# Designing a nanobody against an archaeal cyclophilin-like domain

How can a binder cover exposed hydrophobic side chains while also satisfying the hydroxyls, backbone groups and charges beside them? That is the problem at this site on the cyclophilin TM1367-like domain-containing protein of a Thermoproteota archaeon. All structures and binding effects described here are computed, and none has been measured.

Target sequence: MLEGVGEYTIKMRTKSGTIKILLTRHLSPITVERLHKSVPLSGLTIKTKDLLYISVNLEGRLERPLRRLKKGQLAFSPANKSIIIALEDLDIDFPVTPLGEVIEGMEVLTSLGTGEKVVLFN

Starting nanobody: EVQLVESGGGLVQPGGSLRLSCTTSTSILISFNMGWYRQAPGKQRELVASITTDDITDYADSMKGRFTISRDNARNTVFLEMNNLTTEDTAVYYCNARLPGSRISGVDYWGQGTQVTVSS

Predicted complex (target, then binder):
Amino acid sequence: MLEGVGEYTIKMRTKSGTIKILLTRHLSPITVERLHKSVPLSGLTIKTKDLLYISVNLEGRLERPLRRLKKGQLAFSPANKSIIIALEDLDIDFPVTPLGEVIEGMEVLTSLGTGEKVVLFN
Amino acid sequence: EVQLVESGGGLVQPGGSLRLSCTTSTSILISFNMGWYRQAPGKQRELVASITTDDITDYADSMKGRFTISRDNARNTVFLEMNNLTTEDTAVYYCNARLPGSRISGVDYWGQGTQVTVSS
Repeated sequence: MLEGVGEYTIKMRTKSGTIKILLTRHLSPITVERLHKSVPLSGLTIKTKDLLYISVNLEGRLERPLRRLKKGQLAFSPANKSIIIALEDLDIDFPVTPLGEVIEGMEVLTSLGTGEKVVLFN
Repeated sequence: EVQLVESGGGLVQPGGSLRLSCTTSTSILISFNMGWYRQAPGKQRELVASITTDDITDYADSMKGRFTISRDNARNTVFLEMNNLTTEDTAVYYCNARLPGSRISGVDYWGQGTQVTVSS
């Protein structure tokens, strides 16, 4: 019923708080639906200057790939087996599957480091 | 924080074999390209073997057929099997974890190294 409507709100719990994420089905229908059906999904963070990677056991492929991300944009990288959140606008040298964007809690991501457990959930 | 710890080095005779291990402190290994490098005294650090997140391997020419890299994601461990060792293989061997496409991010982790000495 709600599936295929186009947008899903999910959350990510971290040690520093919870963020809200909007998944937008039409960006990558197969991958967005797969992610939405996989929650609750645990991951481990890898923090860089411009990107937060969330290492996850999620099956995914390149779908409608991008090589440029805007701050707050969420994507999946098959090569890294990770969900990626852009911390700044940037060009990247690998293709990613767009999934959606952070809609609340970007400041929570500032305090995260590498190797921290997070959980994506409804 | 990601830490890499090498083990399995030591003294071995020419023609001998060693198995090096590199264990990570966290279970994020599935997201990294892993590699073994070595540095002999007075020489630059050189690639020995690498393995991608999709288990594609690559070897330096002088190691082909003698060395095998593998990974066990469930144990958070990467291995280097070294056979038919010669004195030219004497070096400190380093484990490396590199995030694919990391030219922009620049994320590399290195272990402290393990000494391999091939001597009669």

Numbering runs sequentially along each chain rather than following an antibody scheme. Mutations are always in the binder, and each mutant is compared with the parent sequence, the best design up to that point.

## CDR1 and its neighbors

What does T26->K/I30->R do in CDR1, where T26 has no steady contact and I30 only grazes target S55, V56 and K81? Predicted affinity rises, and this mutant becomes the parent sequence. K26 hydrogen-bonds to the backbone of target G115. R30 lies against target V56, N57 and K81, bonding to N57 and the V56 backbone, while binder S105 leaves target T48. Both long side chains appear to reach polar groups their predecessors could not, so either may be responsible.

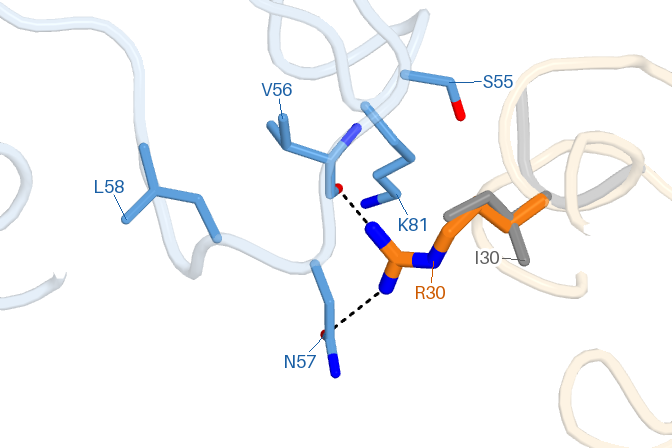
I30->R near target S55, V56, N57 and K81, with the old side chain gray, the new one orange and the target blue. Here and below, any dashes link polar atoms that lie close in one sampled model; the text goes by what most predictions agree on, which may be fewer bonds.

How does I28->F/D58->T fare, given that I28 in CDR1 rests on target L44 and S55 and D58 in CDR2 has no steady contact? Predicted affinity is essentially unchanged, so the parent sequence stays. F28 covers target L44, I46 and T114, T58 makes no contact, and binder R103 gains a backbone bond to target D93. The ring fits, without a net benefit here.

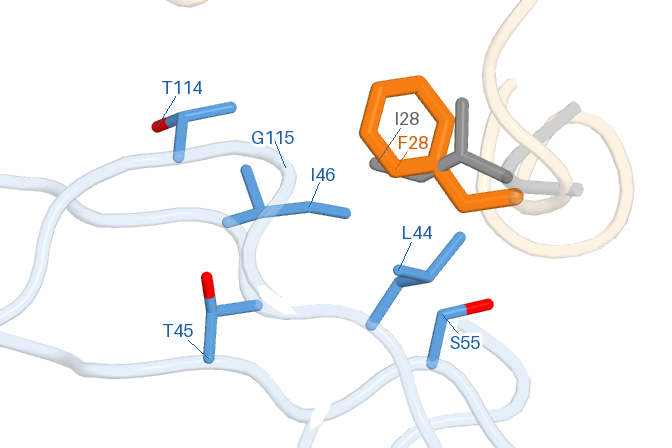
I28->F beside target L44, I46, S55 and T114.

What about I28->F/T57->P, which pairs the same ring with a change at a noncontacting CDR2 position? It is predicted to be tolerated, with no gain to carry forward. F28 again meets target L44, I46 and T114, and P57 stays off the target.

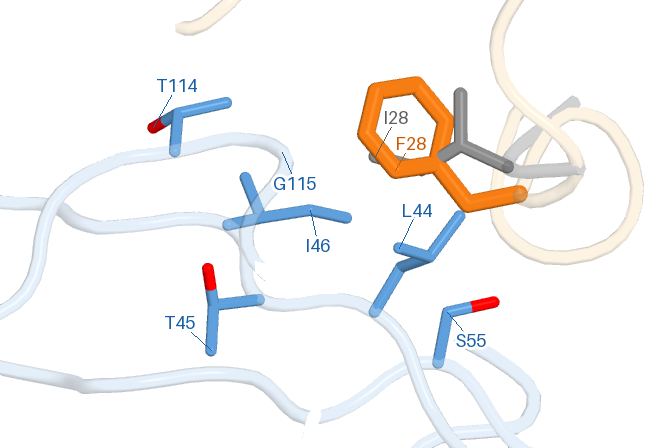
I28->F with target L44, I46 and T114 nearby.

And I28->F/I104->R, where I104 in CDR3 now has no steady contact? Predicted affinity again holds level, and the parent sequence is kept. F28 touches target L44 and I46, while R104 finds no partner.

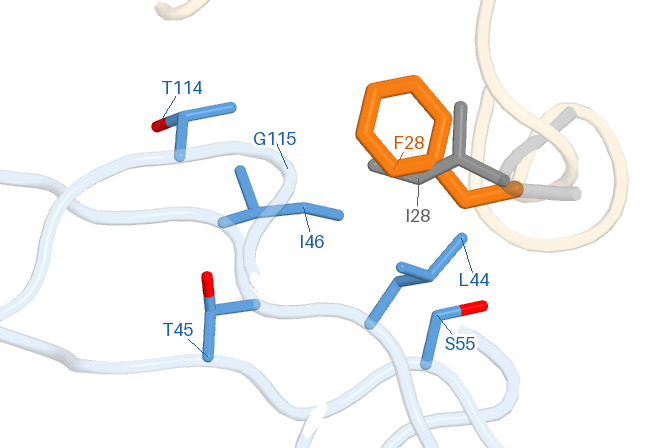
I28->F shown against target L44, T45 and I46.

What follows from R30->I/R103->P, when R30 engages target V56, N57 and K81 and R103 in CDR3 only brushes D93? Predicted affinity falls. Neither new residue makes steady contact. Losing the arginine's reach and hydrogen bonds at 30 is a plausible cause, though proline may also constrain CDR3.

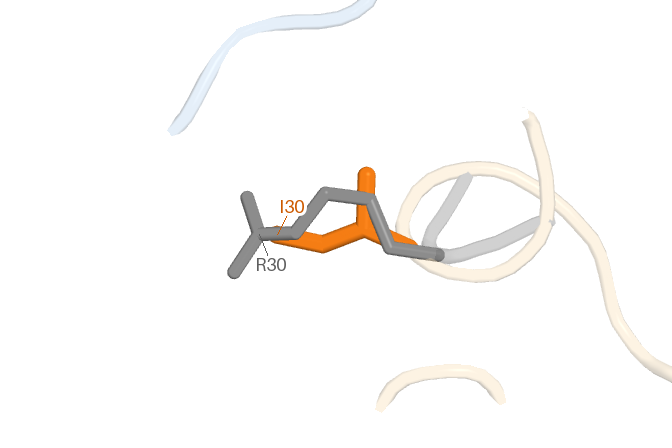
R30->I with the old binder overlaid on the new pose and no target residue close enough to draw.

How does S31->T/R103->L compare, with S31 in CDR1 bonding to target S55, S82 and the N80 backbone, and R103 skimming D93? Predicted affinity is much lower. T31 presses on target I46 and N80 and keeps two of those partners, but loses S82, while L103 still only skims D93. Binder I28, T53 and L99 lose their packing on target L44, K81 and I46, respectively. The added methyl may crowd a tight polar site.

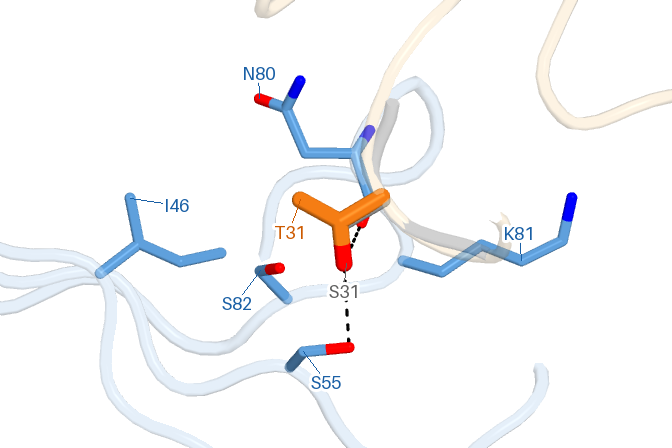
S31->T among target I46, S55, N80, K81 and S82.

## CDR3, CDR2 and the center of the site

What happens with G101->R/S102->K in CDR3, where G101 lightly touches target D93 and F94 and the S102 backbone bonds to D93? The pair is computed to be strongly unfavorable. No reliable binding geometry emerges, so the new contacts are unknown. Positive charge near an aspartate looks attractive, but these large residues may distort the loop.

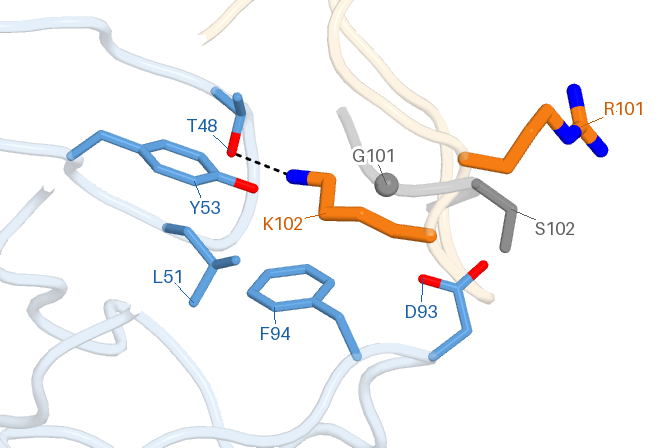
G101->R/S102->K near target Y53, D93 and F94.

What is the effect of F32->S/L99->V, given that F32 in CDR1 packs against target I46 and L99 in CDR3 against I46 and Y53? Predicted affinity decreases sharply, and the binder cannot be placed with confidence. Shrinking both residues probably leaves this hydrophobic patch poorly covered.

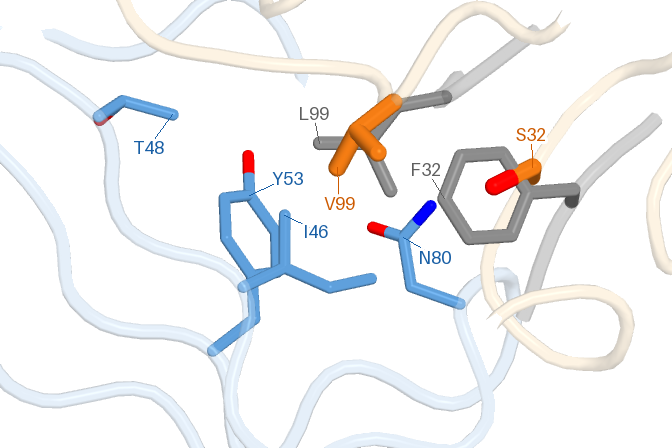
F32->S/L99->V near target I46, T48, Y53 and N80.

How does F32->M/T53->I turn out, when F32 covers target I46 and T53 in CDR2 touches A79 and K81 and bonds to the A79 backbone? It is predicted to be severely damaging, again without a dependable pose. Methionine lacks the rigid ring and isoleucine lacks the hydroxyl, and either loss could matter.

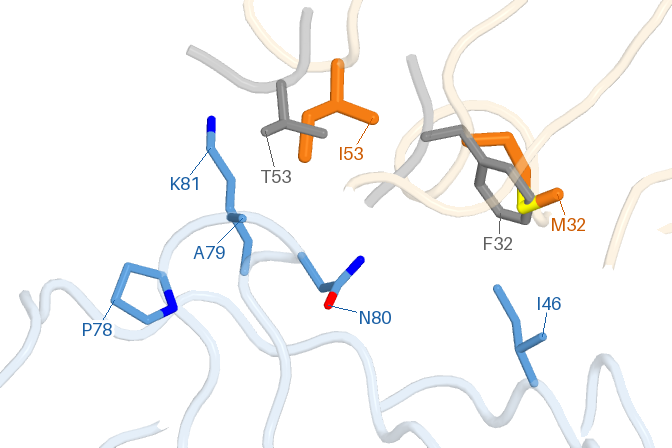
F32->M/T53->I near target I46, A79, N80 and K81.

What comes of D54->R/I104->Y, where D54 in CDR2 forms a salt bridge with target K81 and I104 lacks a steady partner? Predicted affinity is lower. Neither new side chain engages the target, and binder T53 trades its packing on K81 for a backbone bond. Replacing the salt bridge with like charges is the likeliest explanation.

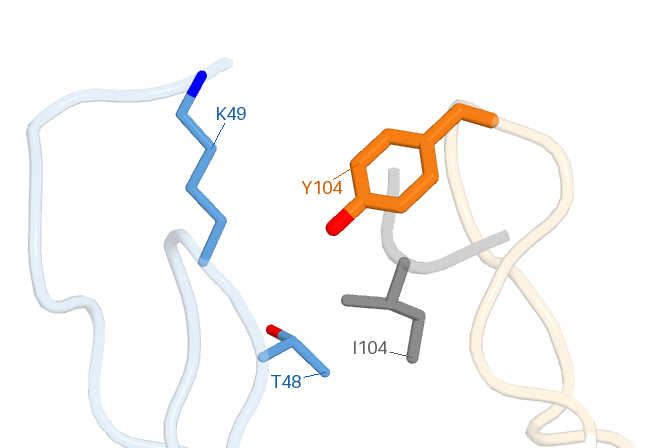
I104->Y near target T48 and K49, with the old binder overlaid on the new pose.

## CDR1 and the polar center

What does I28->F/M34->V bring, with I28 on target L44 and S55 and M34, at the end of CDR1, making no steady contact? Predicted affinity increases greatly, and this mutant becomes the parent sequence. F28 covers target L44, I46 and T114, binder K26 adds packing on G115, and binder R30 bonds to S55. V34 stays off the target, so its contacts offer no explanation. Because F28 brought no gain with other partners, V34 may help by reseating the loop from within, perhaps together with the ring.

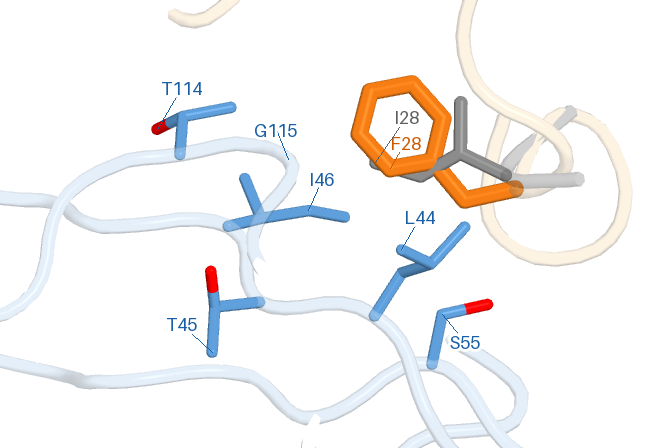
I28->F next to target L44, I46, T114 and G115.

What about S31->N/T53->S, when S31 bonds to target S55, S82 and the N80 and K81 backbones, and T53 rests on A79 and K81? Predicted affinity falls steeply. N31 loses the S82 bond, and S53 bonds to both its neighbors but no longer packs on them. Binder R30 stops packing on target V56 and N57, and binder S102 releases D93, despite a few new contacts elsewhere. Both positions seem sensitive to side-chain size.

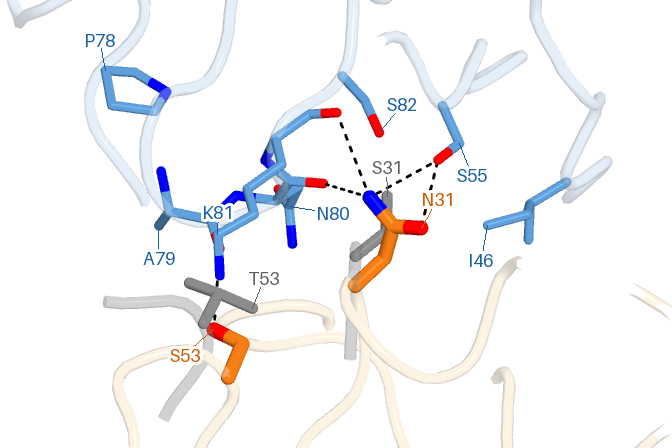
S31->N/T53->S around target S55, A79, N80, K81 and S82.

## The loop edges and their supports

How does S27->R/G101->K perform, where S27 in CDR1 grazes target L44 and G101 grazes D93 and F94? It is computed to be unfavorable. The new residues touch no more firmly, and the backbone bonds from binder P100 to target N80 and from S102 to D93 disappear. As with arginine at 101, the loop may be missing glycine's flexibility.

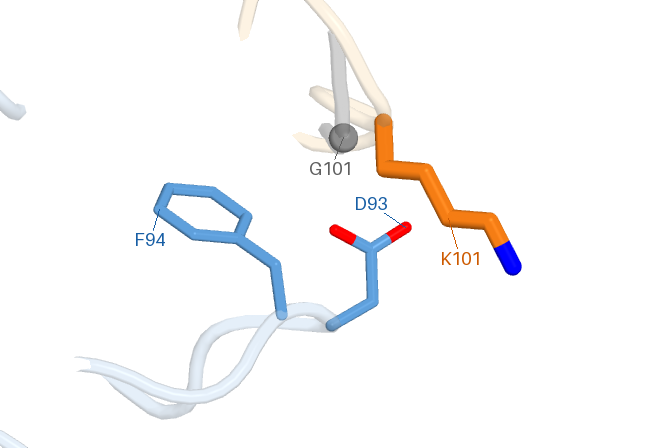
G101->K beside target D93 and F94.

What results from F28->T/S102->G, with F28 on target L44, I46 and T114 and S102 bonded to D93? Predicted affinity is far lower. T28 barely reaches L44 and S55, and G102 loses the bond. Binder K26 leaves target G115 and R30 shifts its bond from S55 to V56, while binder R103 and I104 pick up D93 and I92. Threonine is probably too small for the hydrophobic surface, and glycine may loosen CDR3.

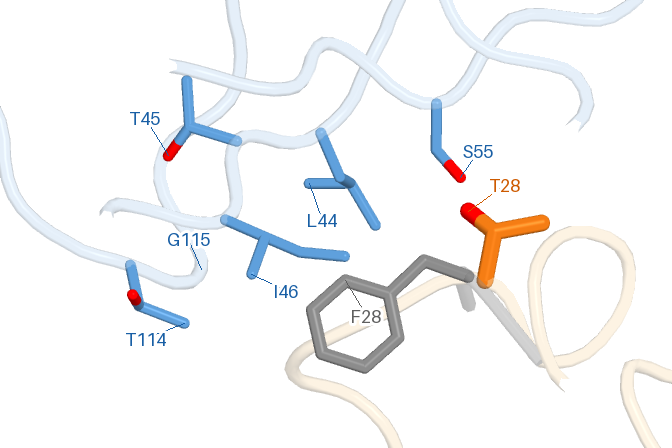
F28->T near target L44, I46, S55 and T114.

And S27->T/Y109->R, where S27 brushes target L44 and Y109 in CDR3 brushes T114? Predicted affinity decreases markedly. T27 lightly touches L44 and I46, and R109 has no steady contact. Binder K26 loses target G115, and F28 slips from I46 toward S55. The original residues may help position CDR1 despite touching so little.

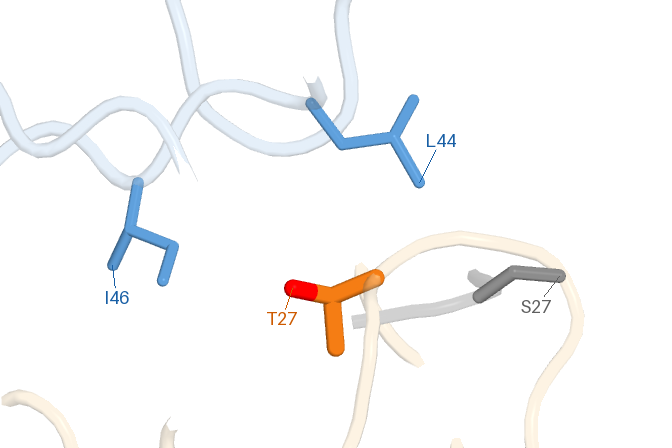
S27->T beside target L44 and I46.

What does F32->L/S102->N do to the packing on target I46 and the backbone bond to D93? It is predicted to be very damaging. L32 scarcely reaches I46, and N102 has no steady contact. Binder R30 also stops packing on target V56 and K81, and T53 on A79. Leucine seems a poor substitute for the ring, and serine may hold the backbone at 102 in a bonding position.

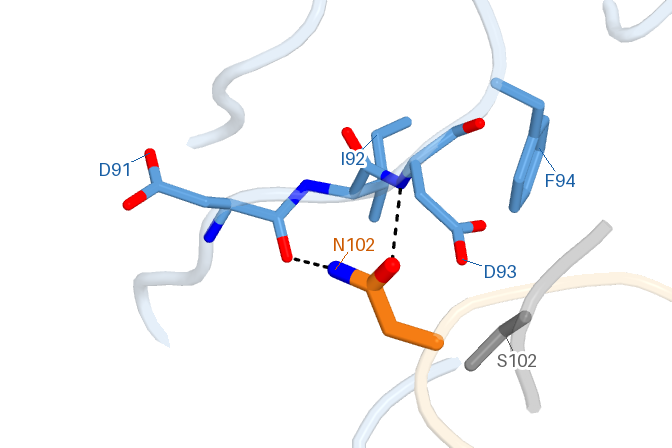
S102->N near target I92, D93 and F94.

How does S31->T/P100->N fare, with S31 in its hydrogen-bond network and P100 in CDR3 resting on target A79 and bonding through its backbone to N80? Predicted affinity falls. N100 keeps those contacts and adds a bond to the A79 backbone, but T31 loses target S82 and K81. Binder R30 loses its S55 bond and trades packing on V56 for a bond to its backbone. Threonine again seems to fit less well, though losing proline's rigidity may contribute.

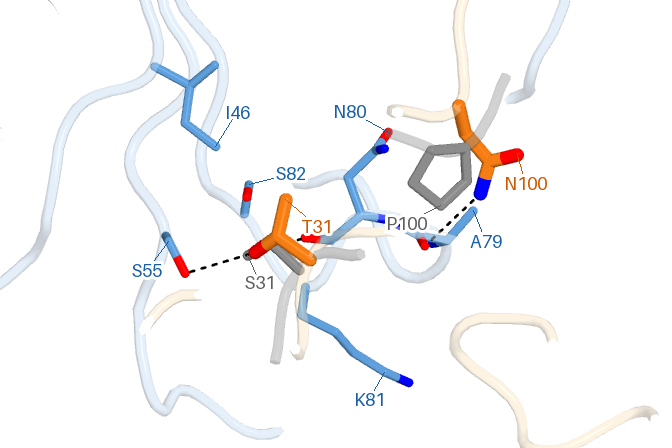
S31->T/P100->N among target S55, A79, N80, K81 and S82.

## What this target wants

The best design carries T26->K/I28->F/I30->R/M34->V. Its predicted affinity is far higher than the starting nanobody's, and its interface is modelled with confidence.

Final sequence: EVQLVESGGGLVQPGGSLRLSCTTSKSFLRSFNVGWYRQAPGKQRELVASITTDDITDYADSMKGRFTISRDNARNTVFLEMNNLTTEDTAVYYCNARLPGSRISGVDYWGQGTQVTVSS

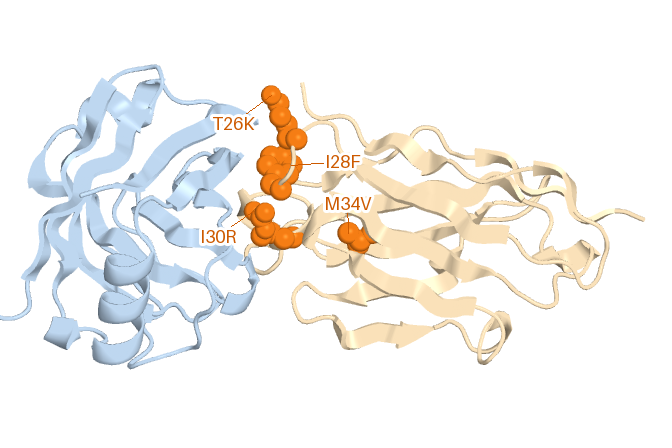
The final complex, with the target pale blue, the binder pale orange and the side chains that differ from the start as orange spheres.

Mutations came in pairs, so preferences at single positions are inferences. The predictions favor large hydrophobic side chains over target L44, I46 and Y53: binder F32, L99, and F28 accompanied by V34. At the polar edges they favor long hydrogen-bond donors, with K26 reaching target G115 and R30 spanning S55 to N57.

In the center, they favor a small hydroxyl at binder 31, where serine bonds to target S55, S82, N80 and K81. Binder T53 suits target A79, and acidic D54 complements K81. In CDR3, they favor keeping P100, G101 and S102, which present backbone groups to target N80 and D93.

The predictions argue against enlarging binder 31 or 101, shrinking the hydrophobic cover, placing a positive charge at 54, and assuming that lightly touching residues such as S27 and Y109 are free to change.